Engineer: The target is a Panacea domain-containing protein from Helicobacter pylori.

Target sequence: MKALDAAKILINLSLDNQKPITNLKLQKMLYIAQAESDSKLIKEDFQAWDYGPVIPDVYRNFCINGSTPITKREEIPNNKYRII

Starting nanobody, numbered sequentially: QVQLVESGGGSVQAGGSLRLSCAASGYDLGRMIFAWFRQAPGKGDERVAVILPVLDVTNYADSVKGRFTISQDNAKNTVYLQMNSLKPEDTALYYCASRSFDGGSREYKNWGQGTQVTVSS

Structure prediction before any mutation:
């Protein structure tokens, strides 16, 4: 799947949990998901940045939040979102 | 408090099948990573299967790939391990574990007590 689609699912999960996540935590969660899938889940490659592995397009999409948690709910186009 | 309870273990002849269940209480299955581990006599722990429900991710150790299937039933808060084509080397104590998917700790913090699986020739 696209990294941005996975990111949107994880952001919405964090809001459902009432524990919003930062852009950096989002990158860590994406990295865990990619590792657990044997690098088959996410199409885009991670890059090594000072604070750990990052997918640049996802980081740039949410960088307006700076270091603060992401609070805006996303629309998920492929119906892969599951609250349970 | 969060608890994991395994069931479904037992004795079976080689080539047989078993289905293990891991009933979770106090968890939302969609927000956790669940795994099945096994410990054979004289060996360390081996993670045989993992599930990340929110992103529909499953993965397996090479030793069980194609024979074991991890799954979940959200309505029952239960994670399953379907074990087919069982071999004597699959004999072990099987237990489920969970960790949070928020990237904080990579440690599995919740563990069941385990269920014994014995595969005879």
């Amino acid at each position: 799947m696209k990294a941005l689609d996975a990111a949107k699912i994880l952001i919405n999960l964090s809001l459902d949990n009432q524990k919003p996540i930062t852009n950096l935590k989002l990158q860590k969660m994406l990295y865990i998901a990619q590792a657990e899938s044997d690098s088959k889940l996410i199409k885009e490659d991670f890059q090594a940045w000072d604070y750990g592995p990052v997918i640049p397009d996802v980081y740039r999409n949410f960088c307006i939040n700076g270091s603060t948690p992401i609070t805006k709910r996303e629309e998920i186009p492929n119906n892969k979102y599951r609250i349970i | 408090q969060v608890q994991l309870v395994e069931s479904g273990g037992g004795s079976v002849q080689a080539g047989g099948s078993l289905r293990l269940s891991c009933a979770a209480s106090g968890y939302d299955l969609g927000r956790m990573i669940f795994a099945w581990f096994r410990q054979a006599p004289g060996k360390g722990d081996e993670r045989v299967a993992v599930i990340l429900p929110v992103l529909d991710v499953t993965n397996y150790a090479d030793s069980v790939k194609g024979r074991f299937t991890i799954s979940q039933d959200n309505a029952k808060n239960t994670v399953y391990l379907q074990m087919n084509s069982l071999k004597p080397e699959d004999t072990a104590l099987y237990y489920c574990a969970s960790r949070s998917f928020d990237g904080g700790s990579r440690e599995y913090k919740n563990w069941g007590q385990g269920t014994q699986v014995t595969v005879s020739s």

Analyst: All structures here, and all calls on whether binding rises, falls or holds, are computed rather than measured.

Engineer: What does Arg99Phe/Phe101Thr do in the binder's CDR3?

Analyst: It comes out far behind in the prediction, with no reliable pose. Originally, Arg99 forms a salt bridge with target Glu36, and Phe101 rests against target Leu10, Met29, Ile32 and Ala33. Losing both the charge and the ring probably removes an anchor.

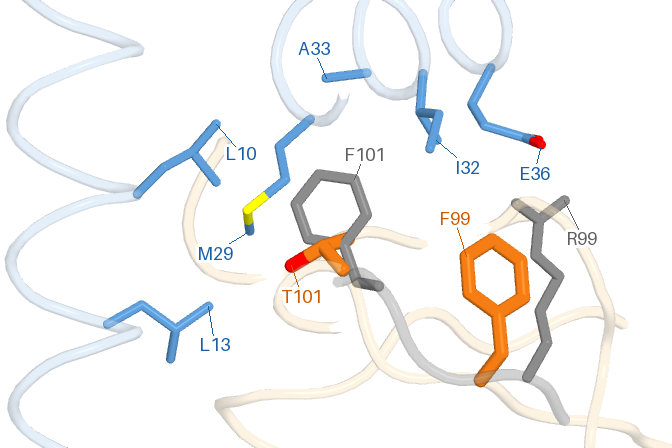
Arg99Phe/Phe101Thr near target Met29, Ile32 and Glu36, with old side chains gray, new ones orange and target residues blue. Throughout, dashed lines are the polar contacts of just the one model drawn; a bond that most other predictions lack is treated as absent in the text.

Engineer: And Gly30Leu/Arg31Glu, in CDR1?

Analyst: This pair is predicted to boost binding and becomes the parent. Like the glycine, Leu30 grazes target Leu13, but it also reaches Ile83. Arg31's hydrogen bond to target Asn17 goes, and Glu31 finds no stable partner in this model. These contacts leave the gain largely unexplained.

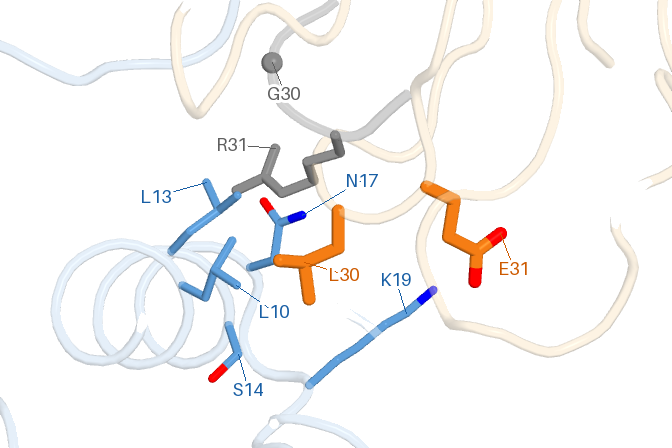
Gly30Leu/Arg31Glu near target Leu13 and Asn17, with the old binder overlaid on the new pose.

Engineer: How about Val54Leu/Gly103Phe, in CDR2 and CDR3?

Analyst: Predicted binding diminishes sharply. Position 54 trades target Leu13 for Met29, and Phe103 meets target Lys28, Tyr31, Gly52 and Pro53. The binder shifts, and its Leu55 loses target Ala6 and Leu41, so the added bulk may unseat it.

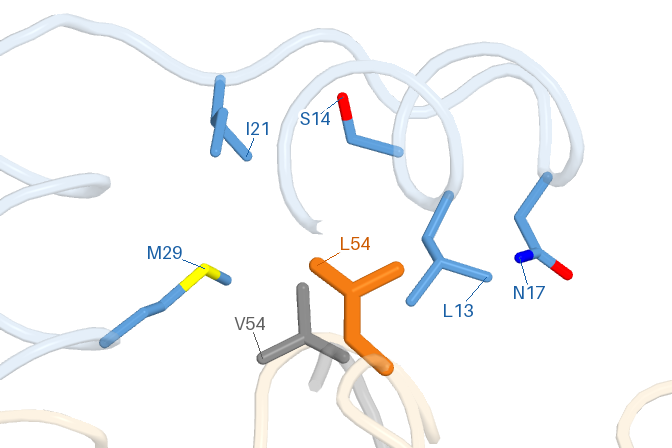
Val54Leu near target Leu13 and Met29, with the old binder overlaid on the new pose.

Engineer: What about Pro53Arg/Asn59His, both in CDR2?

Analyst: It lands far behind the parent in the prediction. Asn59 hydrogen-bonds to target Asp38 and the backbone of Glu36, whereas His59 merely leans on Asp38. Arg53 gives up proline's slight contact with target Ile83, and perhaps some loop rigidity.

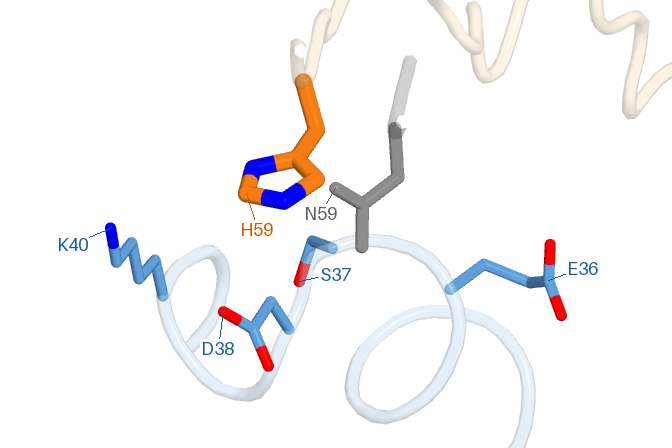
Asn59His beside target Glu36 and Asp38.

Engineer: And Leu55Phe alone, in the same loop?

Analyst: That comes out ahead in the prediction and is carried forward. Leucine contacts target Ala6, Ile9, Leu10 and Leu41; phenylalanine keeps them all and adds Met1 and Ala33. The larger ring appears to fill this hydrophobic pocket more completely.

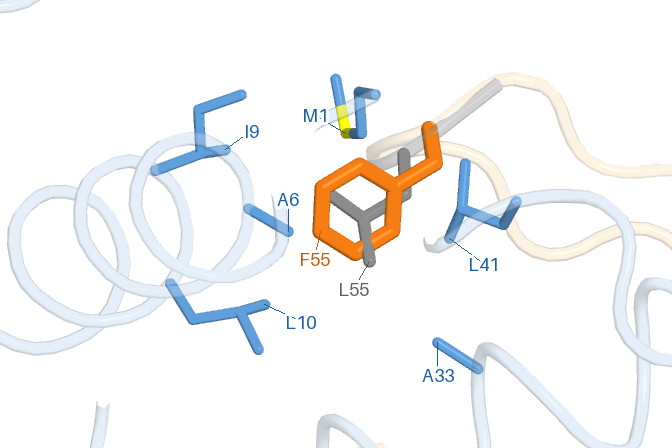
Leu55Phe among target Met1, Ala6, Ile9, Leu10, Ala33 and Leu41.

Engineer: What happens with Leu30Phe/Phe55Leu?

Analyst: It is predicted to diminish binding greatly. Leu55 holds only target Ile9 and Leu10. Phe30 keeps target Leu13 and trades Ile84 for Ser14, Asn17 and Met29, while binder Glu31 loses a hydrogen bond to Asn17 that the current parent shows. Giving up the ring at 55 likely explains part of the drop.

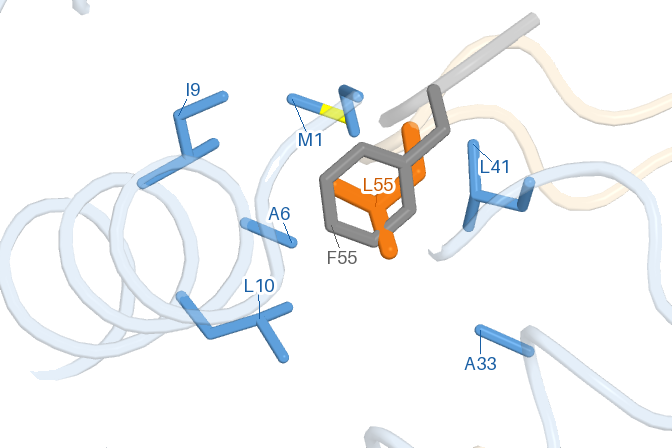
Phe55Leu among target Ala6, Ile9, Leu10 and Leu41.

Engineer: How does Ser100Arg/Gly104Asp fare in CDR3?

Analyst: The prediction puts it ahead, making it the parent. Neither old residue has a lasting contact. Asp104 now forms a salt bridge with target Lys25, plausibly helping, while Arg100 sits near the like-charged target Lys19. Binder Leu52 gains target Glu36 and binder Asp102 gains target Met29, though Arg99's salt bridge disappears.

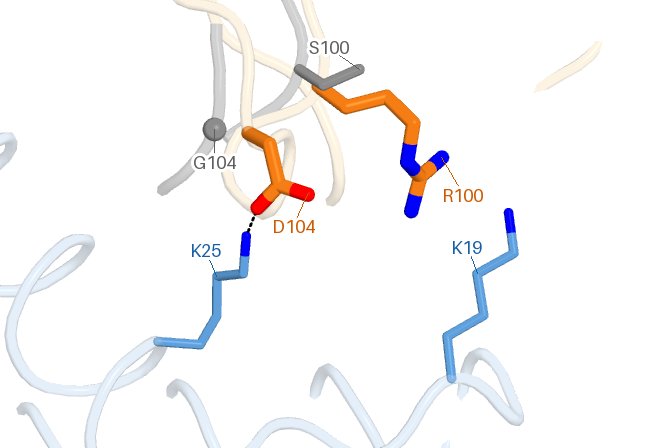
Ser100Arg/Gly104Asp with target Lys19 and Lys25.

Engineer: And Gly103Phe by itself?

Analyst: It falls behind in the prediction. Glycine skims target Lys25, and the ring adds only a brush with Ile32, while neighboring binder Asp104 loses its salt bridge. This turn may need glycine's small size or flexibility.

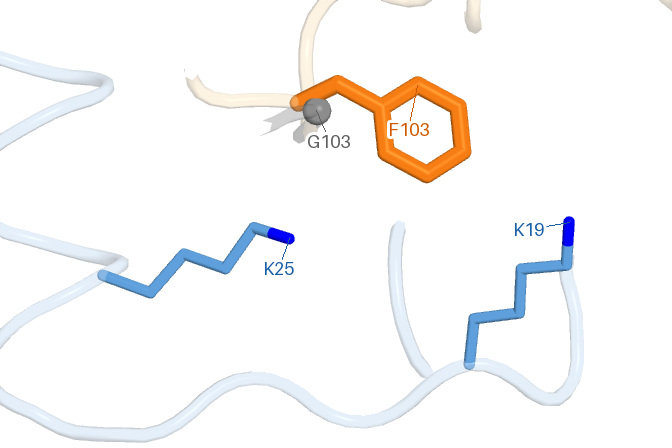
Gly103Phe near target Lys19 and Lys25.

Engineer: What does Ile33Ala do in CDR1?

Analyst: Binding is predicted to diminish steeply. Isoleucine's light contact with target Ile32 vanishes, binder Val57 leaves target Glu36, and Asn59 loses its bond to target Asp38, although Arg99's bridge returns. Ile33 may be propping CDR2 in place.

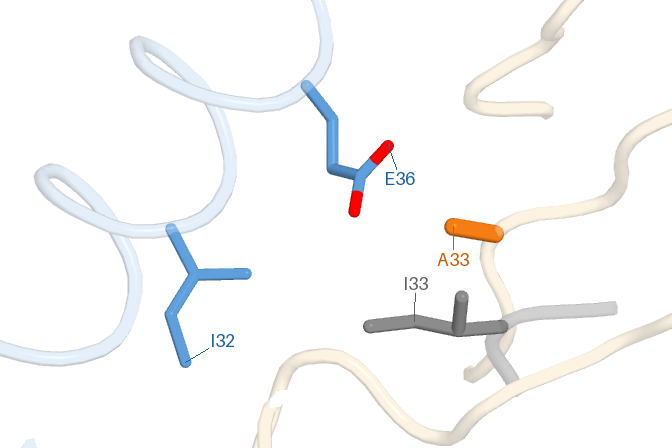
Ile33Ala near target Ile32 and Glu36.

Engineer: And combined, as Ile33Ala/Val57Ser?

Analyst: That also comes out far behind in the prediction. Val57 lies against target Glu36, Ser37 and Leu41, but the smaller, polar serine only brushes Ser37. The pose moves, and Asn59's bond to target Asp38 again breaks. Since Ile33Ala is costly alone, serine's share is unclear.

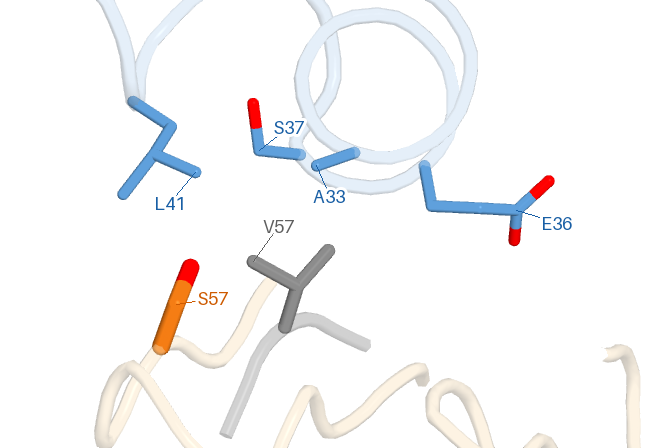
Val57Ser beside target Glu36, Ser37 and Leu41.

Engineer: What about Phe55Ile/Gly103Ser?

Analyst: The prediction places it far behind. Of the pocket residues around Phe55, isoleucine retains only target Leu41, while Ser103 skims target Lys25 as glycine does. A new salt bridge from binder Asp104 to target Lys28 apparently cannot offset the underfilled pocket.

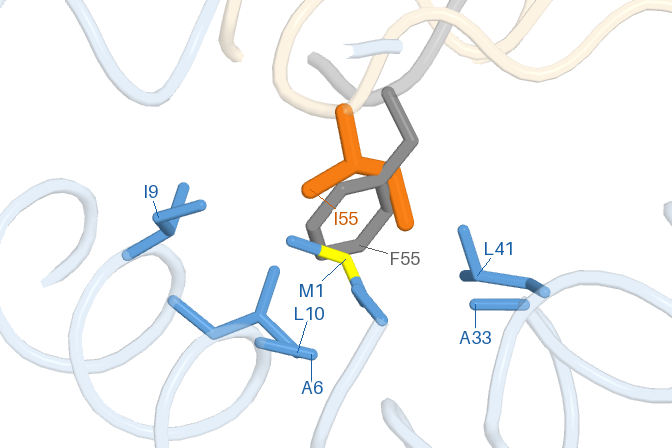
Phe55Ile among target Ala6, Ile9, Leu10 and Leu41.

Engineer: How does Leu30Met/Arg100Tyr do?

Analyst: It is predicted to diminish binding. Met30 keeps target Leu13 and adds Ile83. Tyr100 makes no stable contact but removes the like charge near target Lys19, which now pairs with binder Glu31. Those apparent gains may be outweighed by binder Leu52 and Asp102 slipping off target Glu36 and Met29, respectively.

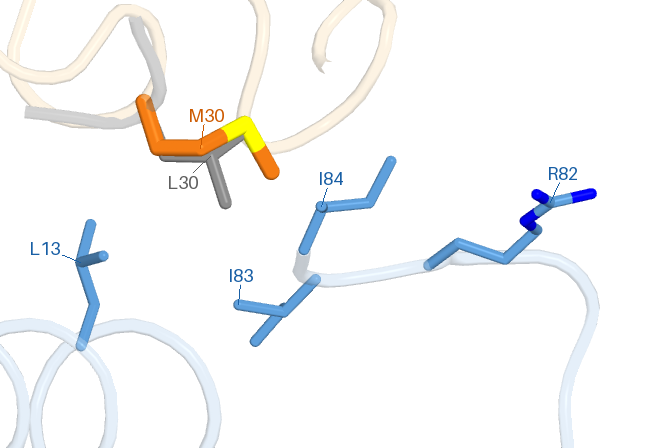
Leu30Met near target Leu13 and Ile83.

Engineer: And Leu29Ile/Gly103Ser?

Analyst: This variant comes out behind in the prediction. CDR1 position 29 has no lasting target contact either way, and Ser103 adds only a graze of target Ile32. The cost looks indirect: binder Glu31 loses its bond to target Asn17, and Val57 leaves target Glu36 and Leu41.

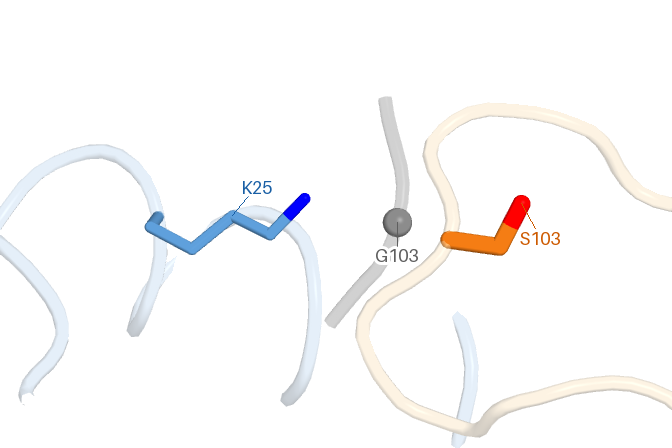
Gly103Ser beside target Lys25.

Engineer: What does Leu52Trp/Thr58Tyr do in CDR2?

Analyst: Predicted binding diminishes heavily. Trp52 keeps target Ala33 but exchanges Glu36 for Ile32, and Tyr58 loses threonine's faint contact with Glu36. Binder Asn59 loses both hydrogen bonds, suggesting that the bulkier pair displaces this stretch.

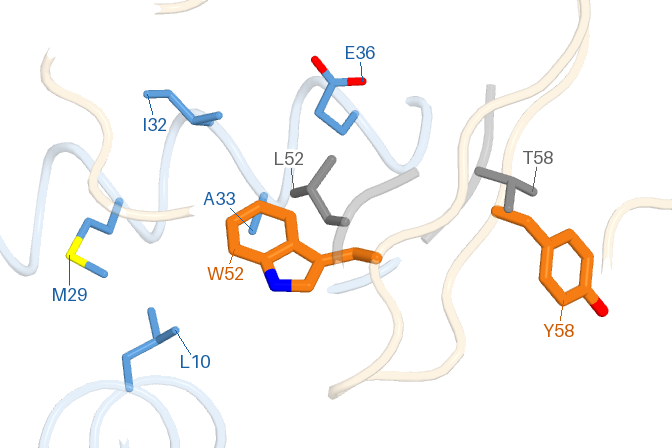
Leu52Trp/Thr58Tyr near target Ile32, Ala33 and Glu36.

Engineer: And Phe34Met/Glu107Gly, in CDR1 and CDR3?

Analyst: It comes out about level in the prediction, so the parent stays. Neither position holds the target before or after, and the contacts gained and lost elsewhere seem to cancel.

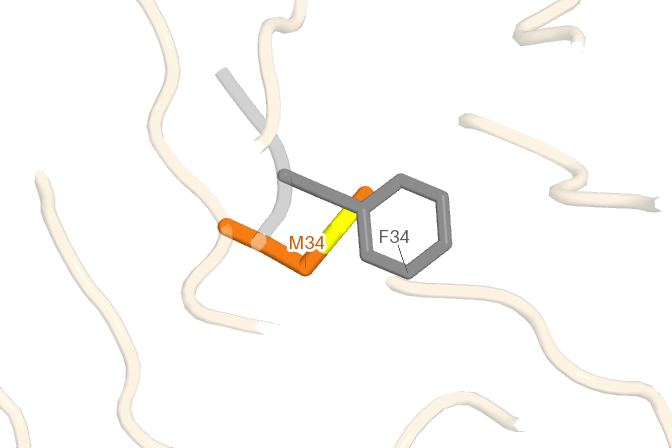
Phe34Met, with no target residue close enough to draw.

Engineer: How about Val54Met/Asp102Leu?

Analyst: The pair is predicted to diminish binding substantially. Met54 adds target Leu10 to Leu13. Leu102 still meets target Lys25 and Met29, but the backbone hydrogen bond from position 102 to Lys25 is gone, as are both of binder Asn59's. Extra hydrophobic contact seems a poor exchange for these bonds.

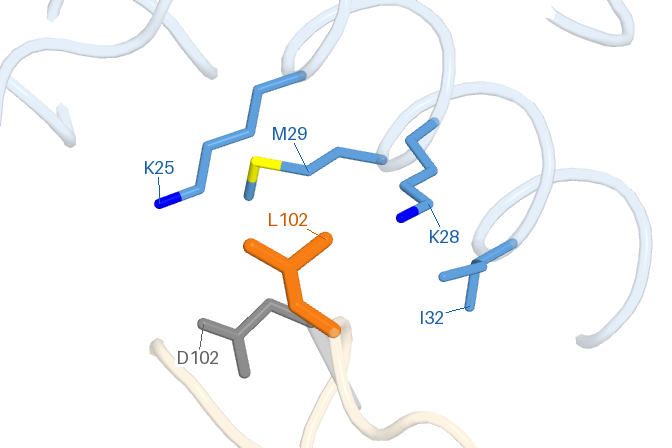
Asp102Leu near target Lys25 and Met29, with the old binder overlaid on the new pose.

Engineer: What about Asp104Gln alone?

Analyst: It ends up behind in the prediction. Neutral glutamine only brushes target Lys25, where aspartate forms a salt bridge, and binder Asp102 leaves target Met29. Arg99's bridge returns without making up the loss, which supports a role for the negative charge at 104.

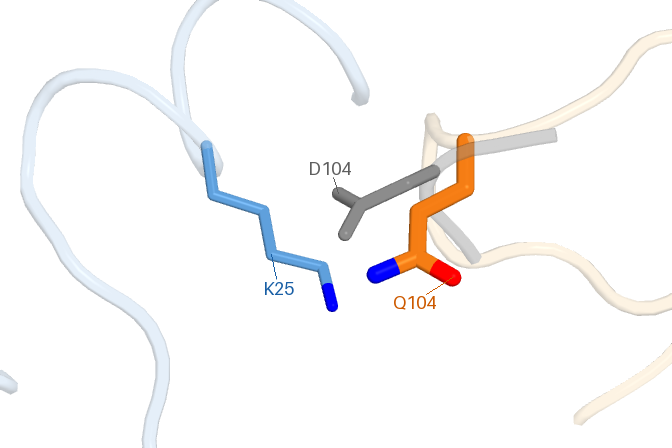
Asp104Gln beside target Lys25.

Engineer: And Phe55Thr/Thr58Arg?

Analyst: It comes out far behind in the prediction, and its pose is too uncertain to read contacts from. Small, polar threonine probably cannot fill Phe55's pocket, though arginine, replacing a residue that grazes target Glu36, may contribute.

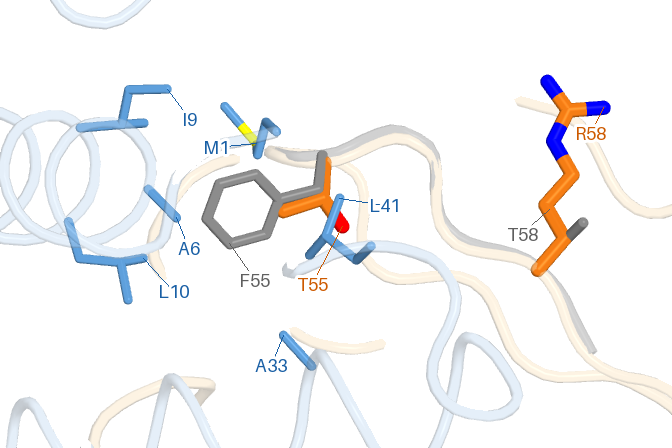
Phe55Thr/Thr58Arg near target Leu10, Ala33 and Leu41, with the variant overlaid on the parent's pose.

Engineer: Which design is best overall?

Analyst: The one carrying Gly30Leu/Arg31Glu/Leu55Phe/Ser100Arg/Gly104Asp. It comes out far ahead of the start in the prediction, with a confidently modelled interface.

Its sequence: QVQLVESGGGSVQAGGSLRLSCAASGYDLLEMIFAWFRQAPGKGDERVAVILPVFDVTNYADSVKGRFTISQDNAKNTVYLQMNSLKPEDTALYYCASRRFDGDSREYKNWGQGTQVTVSS

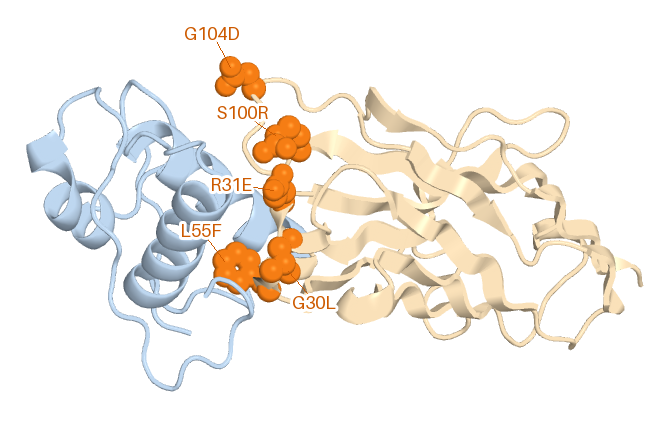
The whole final complex, with the target pale blue, the binder pale orange and side chains that differ from the start as orange spheres.

Engineer: So what does this target want from a binder?

Analyst: The predictions favor hydrophobic side chains against its helices. Binder Phe55 fills the pocket around target Ala6, Ile9, Leu10 and Leu41, and Phe101 covers target Leu10, Met29 and Ile32. Moderately sized binder residues surround them: Leu30 and Val54 on target Leu13, and Leu52 and Val57 along target Glu36.

Polar partners complete the fit: a negative charge at binder 104 for target Lys25, Asp102's backbone bond to that lysine, and Asn59's bonds to target Glu36 and Asp38. Binder Glu31 also bonds to target Asn17, and framework Arg47 pairs with target Glu36.

The predictions argue against smaller residues at binder 55, trimming Ile33 to alanine, neutralizing Asp104 or replacing Gly103 with a ring. Added bulk at 52, 54 or 58 also fares badly, though it appears only in paired swaps. New contacts seldom seem worth disturbing the pocket or Asn59's hydrogen bonds.